The target is a putative XRE-type DNA-binding protein from Actinomycetes, possibly a single domain of it.

Target sequence: MTVFRATAARDGRFWSVTIHDLPENTAGFTQGRNWTEAEEMTRDAIAGLLDIPADSFDVLLTPEDEEAARAIAAAQQAREEAERAEAAKQRSLQEAALVLTGRGFTVRDAGRALGVSYQRISQLTRGSDQRAGEAA

Starting nanobody, numbered sequentially along the chain: QVQLVETGGGLVQAGGSLRLSCATSGFTFRYFILGWYRQAPGKERELVASIDGRGSTDYADSVKGRFTISRDNAKNTISLEMNSLKPDDTAVYYCNIAGKVKGIESNWGQGTQVTVSS

Modelled complex:
């Protein structure tokens, strides 16, 4: 999906937006009273300038202020890293919960060993218990 | 060339109503926030109402509930319906692109005088 970059500068009570990544000889400018409106107006302007559906592309809006832009980028990167780490943690916990209960740990013992509640172990192993009939 | 021409001002009794109109040209009307400003003698110009291309409006507290801004994208106009007018609403009223937008130069027009007598 095509991504259009836009930069916003604060000008009094408004965000003044410059739209990038447009075709040659196409200048895009818009504004918003707040960040959400600036994004919406940018999307509408791109759709109108290029005559394409407003939902056929993404908009990446960043501030012109370089310190603010770097702070936003760093926060976004940290969020993405945390999301990946959380997904990996959940996979590892489920795998470990299945291994431990399959080797005779009770849900309480597995919870203690993995540092989570026994209710969480029960959630992570639910489908396996129904199939086996004998707890592992 | 951005051009903005205000009309519809006049003298009205307190409690009365007026409808202002603003004809615009020289820019792609729907991509910008348009506003009505007013300037009373000895005071700074203040934004009293604004409207974006989707029709979302905002009002100064002093006029909220009494003034209504609207836009007609087919005619490239905005309007200000002013009801329950007070002497404190006396001012020259101007329309413009709200705020400043990089790459767009818009100058103030002559405005239209609204005078509300008690």
């Amino acid at each position: 999906m095509t991504v259009f970059r836009a930069t916003a500068a604060r000008d009094g009570r408004f965000w003044s937006v410059t739209i990038h990544d447009l075709p040659e000889n196409t200048a895009g400018f818009t504004q918003g009273r707040n960040w959400t409106e600036a994004e919406e107006m940018t999307r509408d302007a791109i759709a109108g300038l290029l005559d394409i559906p407003a939902d056929s592309f993404d908009v990446l809006l960043t501030p012109e202020d370089e310190e603010a832009a770097r702070a936003i980028a760093a926060a976004q990167q940290a969020r993405e890293e945390a999301e990946r780490a959380e997904a990996a943690k959940q996979r590892s916990l489920q795998e470990a919960a299945l291994v431990l209960t399959g080797r005779g740990f009770t849900v309480r013992d597995a919870g203690r060993a993995l540092g989570v509640s026994y209710q969480r172990i029960s959630q992570l192993t639910r489908g396996s218990d129904q199939r086996a009939g004998e707890a592992a | 060339q951005v051009q903005l021409v205000e009309t519809g001002g006049g003298l009205v009794q307190a409690g009365g109503s007026l409808r202002l109109s603003c004809a615009t040209s020289g820019f792609t009307f729907r991509y910008f926030i348009l506003g009505w400003y007013r300037q009373a003698p000895g005071k700074e110009r203040e934004l009293v109402a604004s409207i974006d291309g989707r029709g979302s409006t905002d009002y100064a507290d002093s006029v909220k509930g009494r003034f209504t801004i609207s836009r007609d994208n087919a005619k490239n106009t905005i309007s200000l319906e002013m009801n329950s007018l007070k002497p404190d609403d006396t001012a020259v009223y101007y329309c413009n692109i709200a705020g400043k937008v990089k790459g767009i130069e818009s100058n103030w027009g002559q405005g239209t005088q609204v005078t509300v007598s008690s």

Nothing was measured at the bench: every structure and every outcome here is a computed prediction.

## Step 1: Y31V, I97T and K102Y

In CDR1, Y31 lay against target A45 and L49 and hydrogen-bonded to T30 and the L49 backbone. In CDR3, I97 grazed target Q31, while K102 rested on F29, made a backbone hydrogen bond to S16 and paired with E64. According to the structural model, the three mutations sharply decreased binding, and they were dropped. The variant could not be placed with confidence, so the damage could not be traced to any one of them.

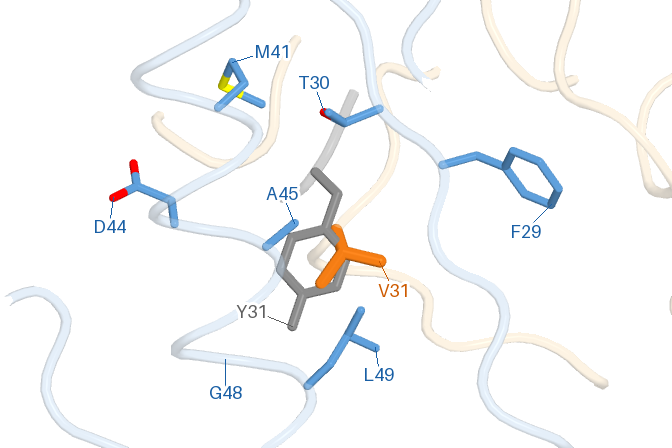
Y31V near target T30, A45 and L49, with the old side chain gray, the new one orange and target residues blue. Each close-up shows one of several predicted models, with close polar atoms joined by dashes; the text counts only contacts that most of the models share.

## Step 2: S56E

S56, in CDR2, hydrogen-bonded to target R33 through both backbone and side chain. With glutamate there, the predicted interaction was essentially unaffected, and serine stayed. E56 only brushed R33, forming no salt bridge despite the opposite charge. Binder F32 and R54 picked up target Q31 and M41 respectively, perhaps offsetting the lost bonds.

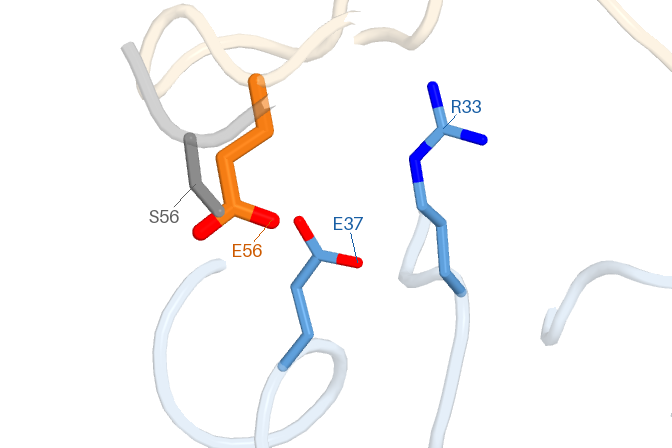
S56E with target R33 and E37.

## Step 3: G53L, D58Q and G103K

In CDR2, G53 just reached target M41 and D58 leaned on R33; in CDR3, G103 skimmed F29. Against the best design so far, this variant ranked far lower for predicted binding and was discarded. No reliable pose emerged. Either glycine may have lacked room for a side chain, but the three changes were not separated.

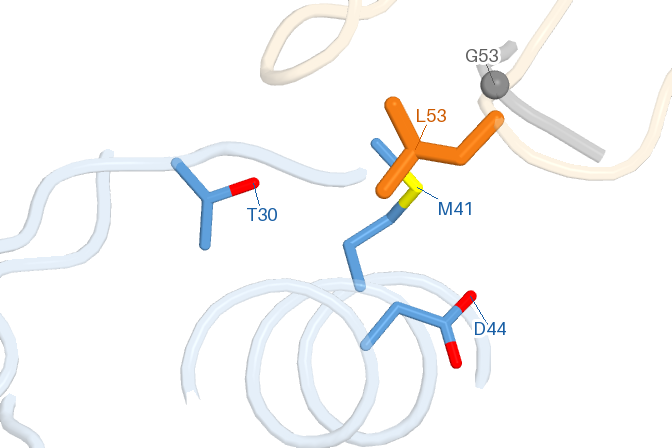
G53L near target T30, M41 and D44, with the variant laid onto the earlier design's pose.

## Step 4: L34M

L34, in CDR1, had no lasting contact with the target. The model predicted that methionine increased binding, and L34M was carried forward. M34 stayed off the target too, but binder D52 and R54 now met target M41, while S56 lost its side-chain bond to R33. The benefit was presumably indirect, perhaps through repacking beneath the loops.

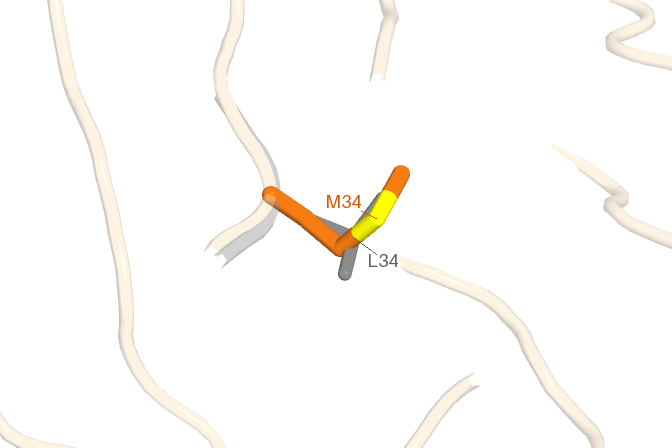
L34M, with no target residue close enough to draw.

## Step 5: F32Y

F32, in CDR1, sat against target F29 and T30. Tyrosine left the modelled interaction about as favourable as before, and was not kept. Y32 made only glancing contact with target F29, Q31 and M41; binder R54 left M41, and K100 lost a backbone bond to target D11. The contacts did not explain why this cost so little.

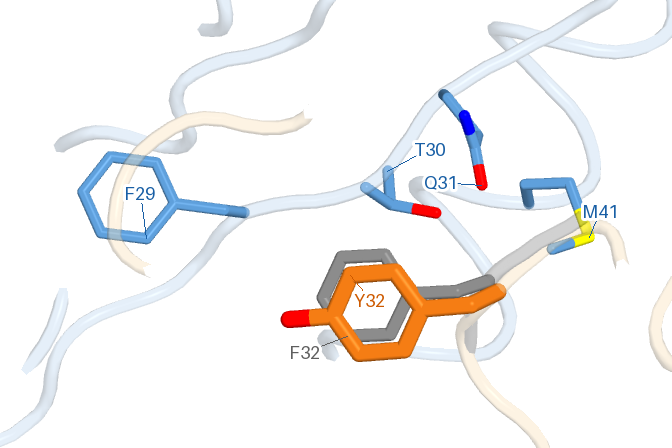
F32Y among target F29, T30, Q31 and M41.

## Step 6: Y31F, A98V and K102L

Y31 lay on target A45 and L49, with a backbone bond to T30. In CDR3, A98 touched target F14 and bonded through its backbone to Q31, and K102 contacted F29 and E64. The variant ranked below the best design so far for predicted binding and was set aside. F31 added target G48, but V98 lost F14 and L102 could not make the E64 salt bridge. Binder F32 and I33 also slipped off target F29 and F14 respectively. The CDR3 changes looked the likelier cause, though none was isolated here.

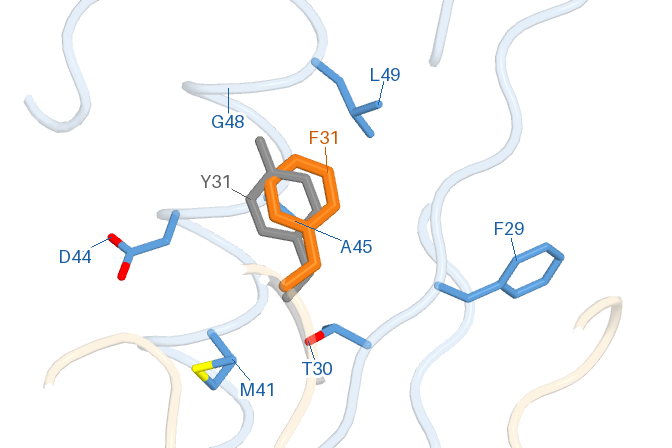
Y31F beside target T30, A45, G48 and L49.

## Step 7: S56K

By now, S56 in CDR2 held target R33 through its backbone alone. In the model, lysine decreased binding, so serine remained. The backbone bond survived, but binder R54 lost target M41. Since glutamate had been tolerated, the trouble was probably a positive charge near R33 rather than side-chain length.

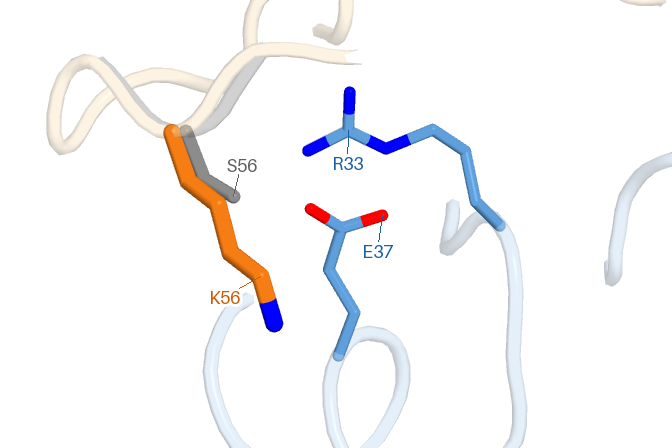
S56K with target R33 and E37.

## Step 8: Y31F

This step changed only Y31, the CDR1 ring against target A45 and L49 whose backbone bonded to T30. The predicted interaction was favoured, and the variant became the best design so far. F31 kept those contacts and added G48. This nonpolar helical patch plausibly suited a ring with no hydroxyl to accommodate. The result also pointed to A98V, K102L or both as the liability in step 6.

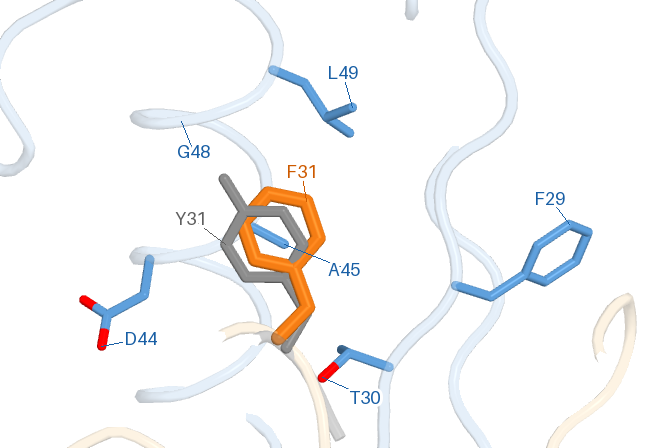
Y31F with target T30, A45, G48 and L49.

## Step 9: D52N

D52, in CDR2, formed a salt bridge with target R33 and touched E37 and M41, but sat close to the like charges of E37 and E40. Asparagine ranked level with the best design so far for predicted binding and was not adopted. N52 gave up the salt bridge and hydrogen-bonded to E37. Lost attraction and relieved repulsion probably cancelled.

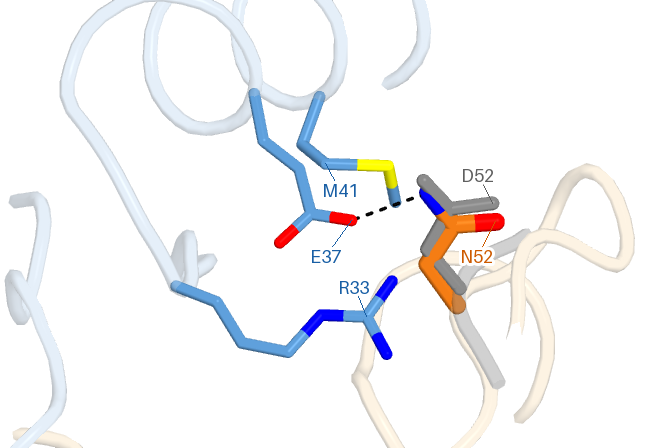
D52N with target R33, E37 and M41.

## Step 10: F32V

The CDR1 ring of F32 rested on target F29 and T30. According to the model, valine decreased binding, and it was dropped. V32 merely grazed target Q31 and M41, and binder F31 lost G48, although V101 gained target F29. With tyrosine tolerated and valine not, the position appeared to need aromatic bulk.

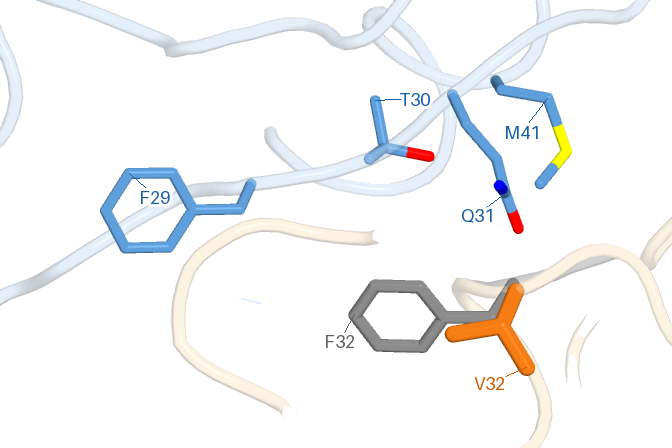
F32V among target F29, T30, Q31 and M41.

## Step 11: K102R

K102, in CDR3, lay along target F29, with a backbone bond to S16 and a salt bridge to E64. Under arginine, the computed interaction was essentially unchanged, and lysine was retained. R102 reproduced all these contacts, as one might expect of another long side chain with a positive tip.

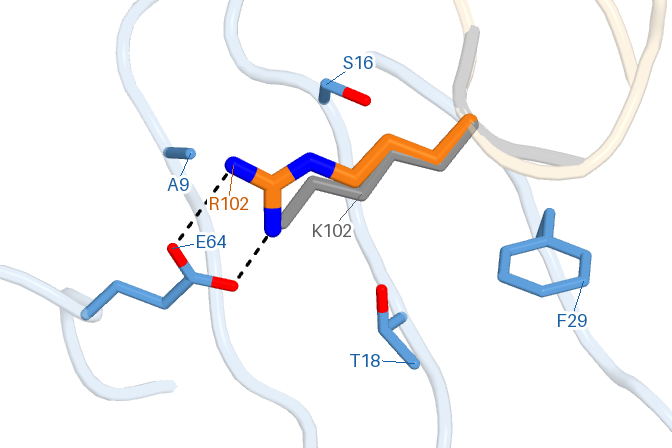
K102R with target S16, F29 and E64.

## Step 12: R30S, T57A and K100N

R30 in CDR1 brushed target G48, T57 in CDR2 brushed R33, and K100 in CDR3 lay against D11. The variant ranked above the best design so far for predicted binding, and all three mutations were carried forward. The new residues made only light contact: S30 with target M41, A57 with R33, and N100 with D11 and S16. However, binder F32 gained target Q31 and I33 gained E37 and M41, while R54 lost its salt bridge to E40. Smaller peripheral side chains may have let CDR1 settle closer, but no single mutation could be credited.

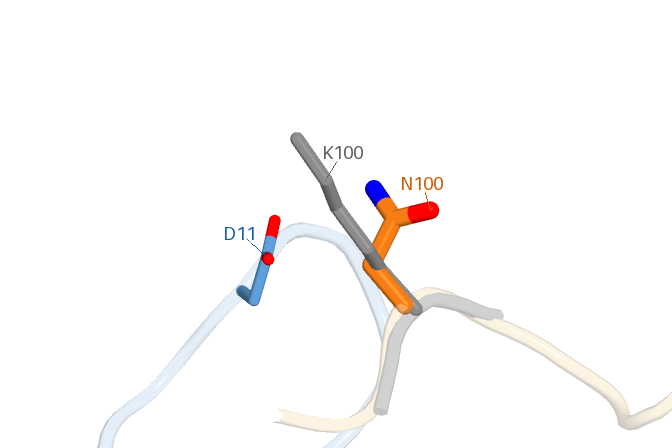
K100N beside target D11.

## Step 13: G103W

G103, in CDR3, lightly touched target F29. The model predicted a large decrease in binding with tryptophan, so glycine stayed. W103 did pack against F29, and binder R54 regained its bridge to target E40, but F32 lost target T30 and Q31, and I33 lost E37. The added bulk seemed to lever CDR1 out of place.

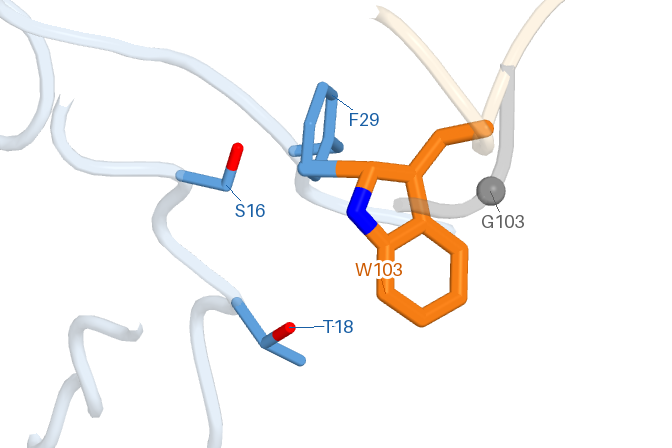
G103W with target S16, T18 and F29.

## Step 14: D58Y

D58, in CDR2, leaned against target R33. With tyrosine, the predicted interaction was disfavoured, and the mutation was dropped. Y58 kept R33 and hydrogen-bonded to target R13, while binder R54 and N100 gained polar contacts with E40 and D11 respectively. But binder F31 lost target G48, I33 lost E37 and V101 lost F29. Central packing may have mattered more than bonds at the rim.

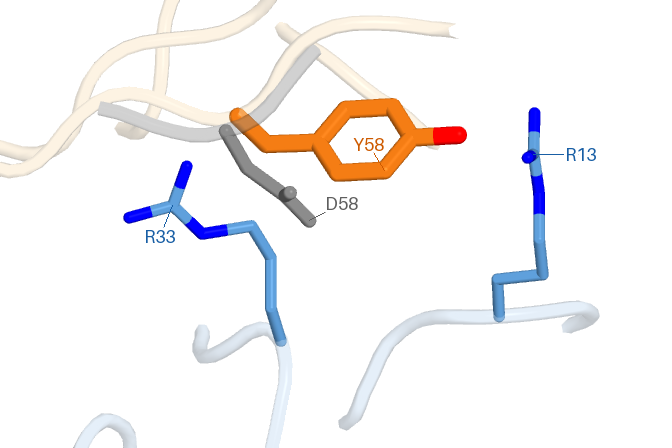
D58Y with target R13 and R33.

## Step 15: G103V

G103, at the edge of target F29, was next changed to valine. This variant ranked far below the best design so far for predicted binding and was discarded. V103 met F29 and binder N100 gained a backbone bond to target D11, but V101 lost target T30, and K102 lost its bonds to S16 and E64. Since both valine and tryptophan cost so much, the loop probably needed glycine's small size or backbone freedom.

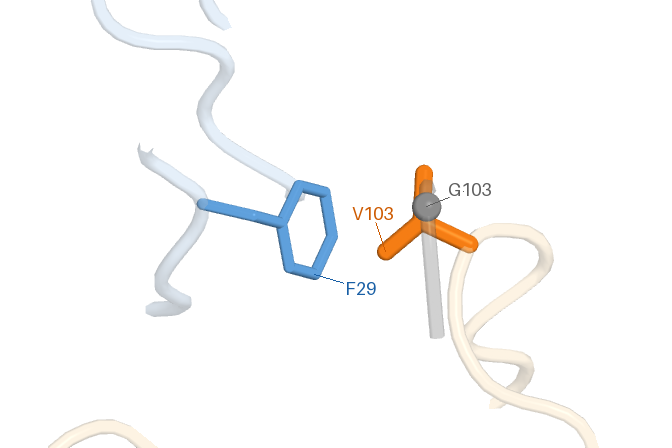
G103V beside target F29.

## Step 16: I33D

I33, in CDR1, nestled among target F14, Q31, G32, E37 and M41, with a backbone bond to Q31. In the model, aspartate greatly decreased binding, and isoleucine was kept. D33 held no steady contact with the target. Burying a charge against F14 and M41, next to acidic E37, was probably too costly.

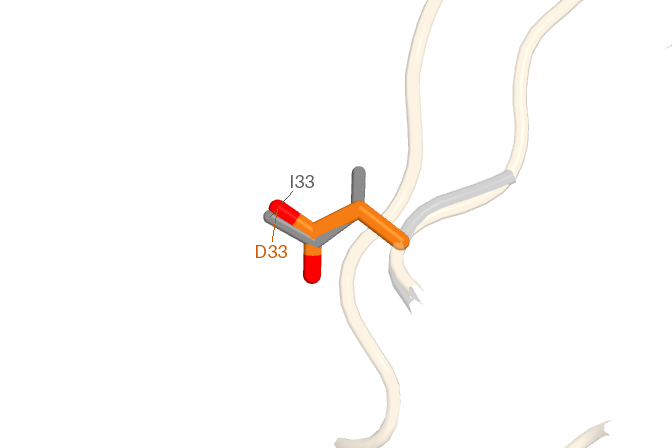
I33D, with the old binder laid onto the new pose and no target residue close enough to draw.

## Step 17: I51V

I51, in CDR2, made only marginal contact with target R33. Valine left the predicted interaction about the same and was not carried forward. V51 grazed R33 just as lightly, so the missing methyl group apparently mattered little.

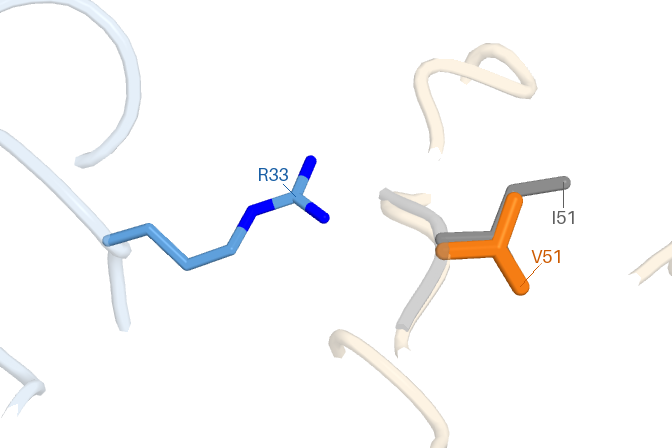
I51V beside target R33.

## The final design

The best design overall came from step 12 and carried R30S, Y31F, L34M, T57A and K100N. It ranked far above the start for predicted binding, with a confidently modelled interface.

Final sequence: QVQLVETGGGLVQAGGSLRLSCATSGFTFSFFIMGWYRQAPGKERELVASIDGRGSADYADSVKGRFTISRDNAKNTISLEMNSLKPDDTAVYYCNIAGNVKGIESNWGQGTQVTVSS

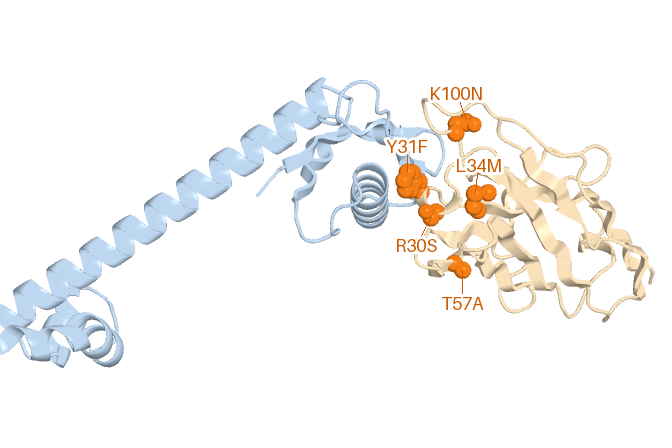
The final complex, with the target pale blue, the binder pale orange and the side chains that differ from the start as orange spheres.

## What the target wants

The predictions favoured a hydrophobic centre in CDR1: phenylalanine at binder position 31 against target A45, G48 and L49, an aromatic ring at 32 by F29 and T30, and isoleucine at 33 between F14 and M41. Backbone hydrogen bonds from binder F31, I33 and A98 held target T30 and Q31. Methionine was preferred to leucine at 34, away from the interface.

In CDR3, the favoured designs kept A98 against target F14, V101 across F29 to Q31, lysine or arginine at 102 reaching E64, and glycine at 103. CDR2 supplied the polar side, with S50, D52, S56 and D58 around target R33, and R54 paired with D44. Asparagine served equally at 52, and smaller residues at 30, 57 and 100 helped as a set.

The predictions argued against valine at binder position 32, aspartate at 33, lysine at 56, tyrosine at 58 and added bulk at 103. New contacts at the rim did not pay when they came with a loss of central packing.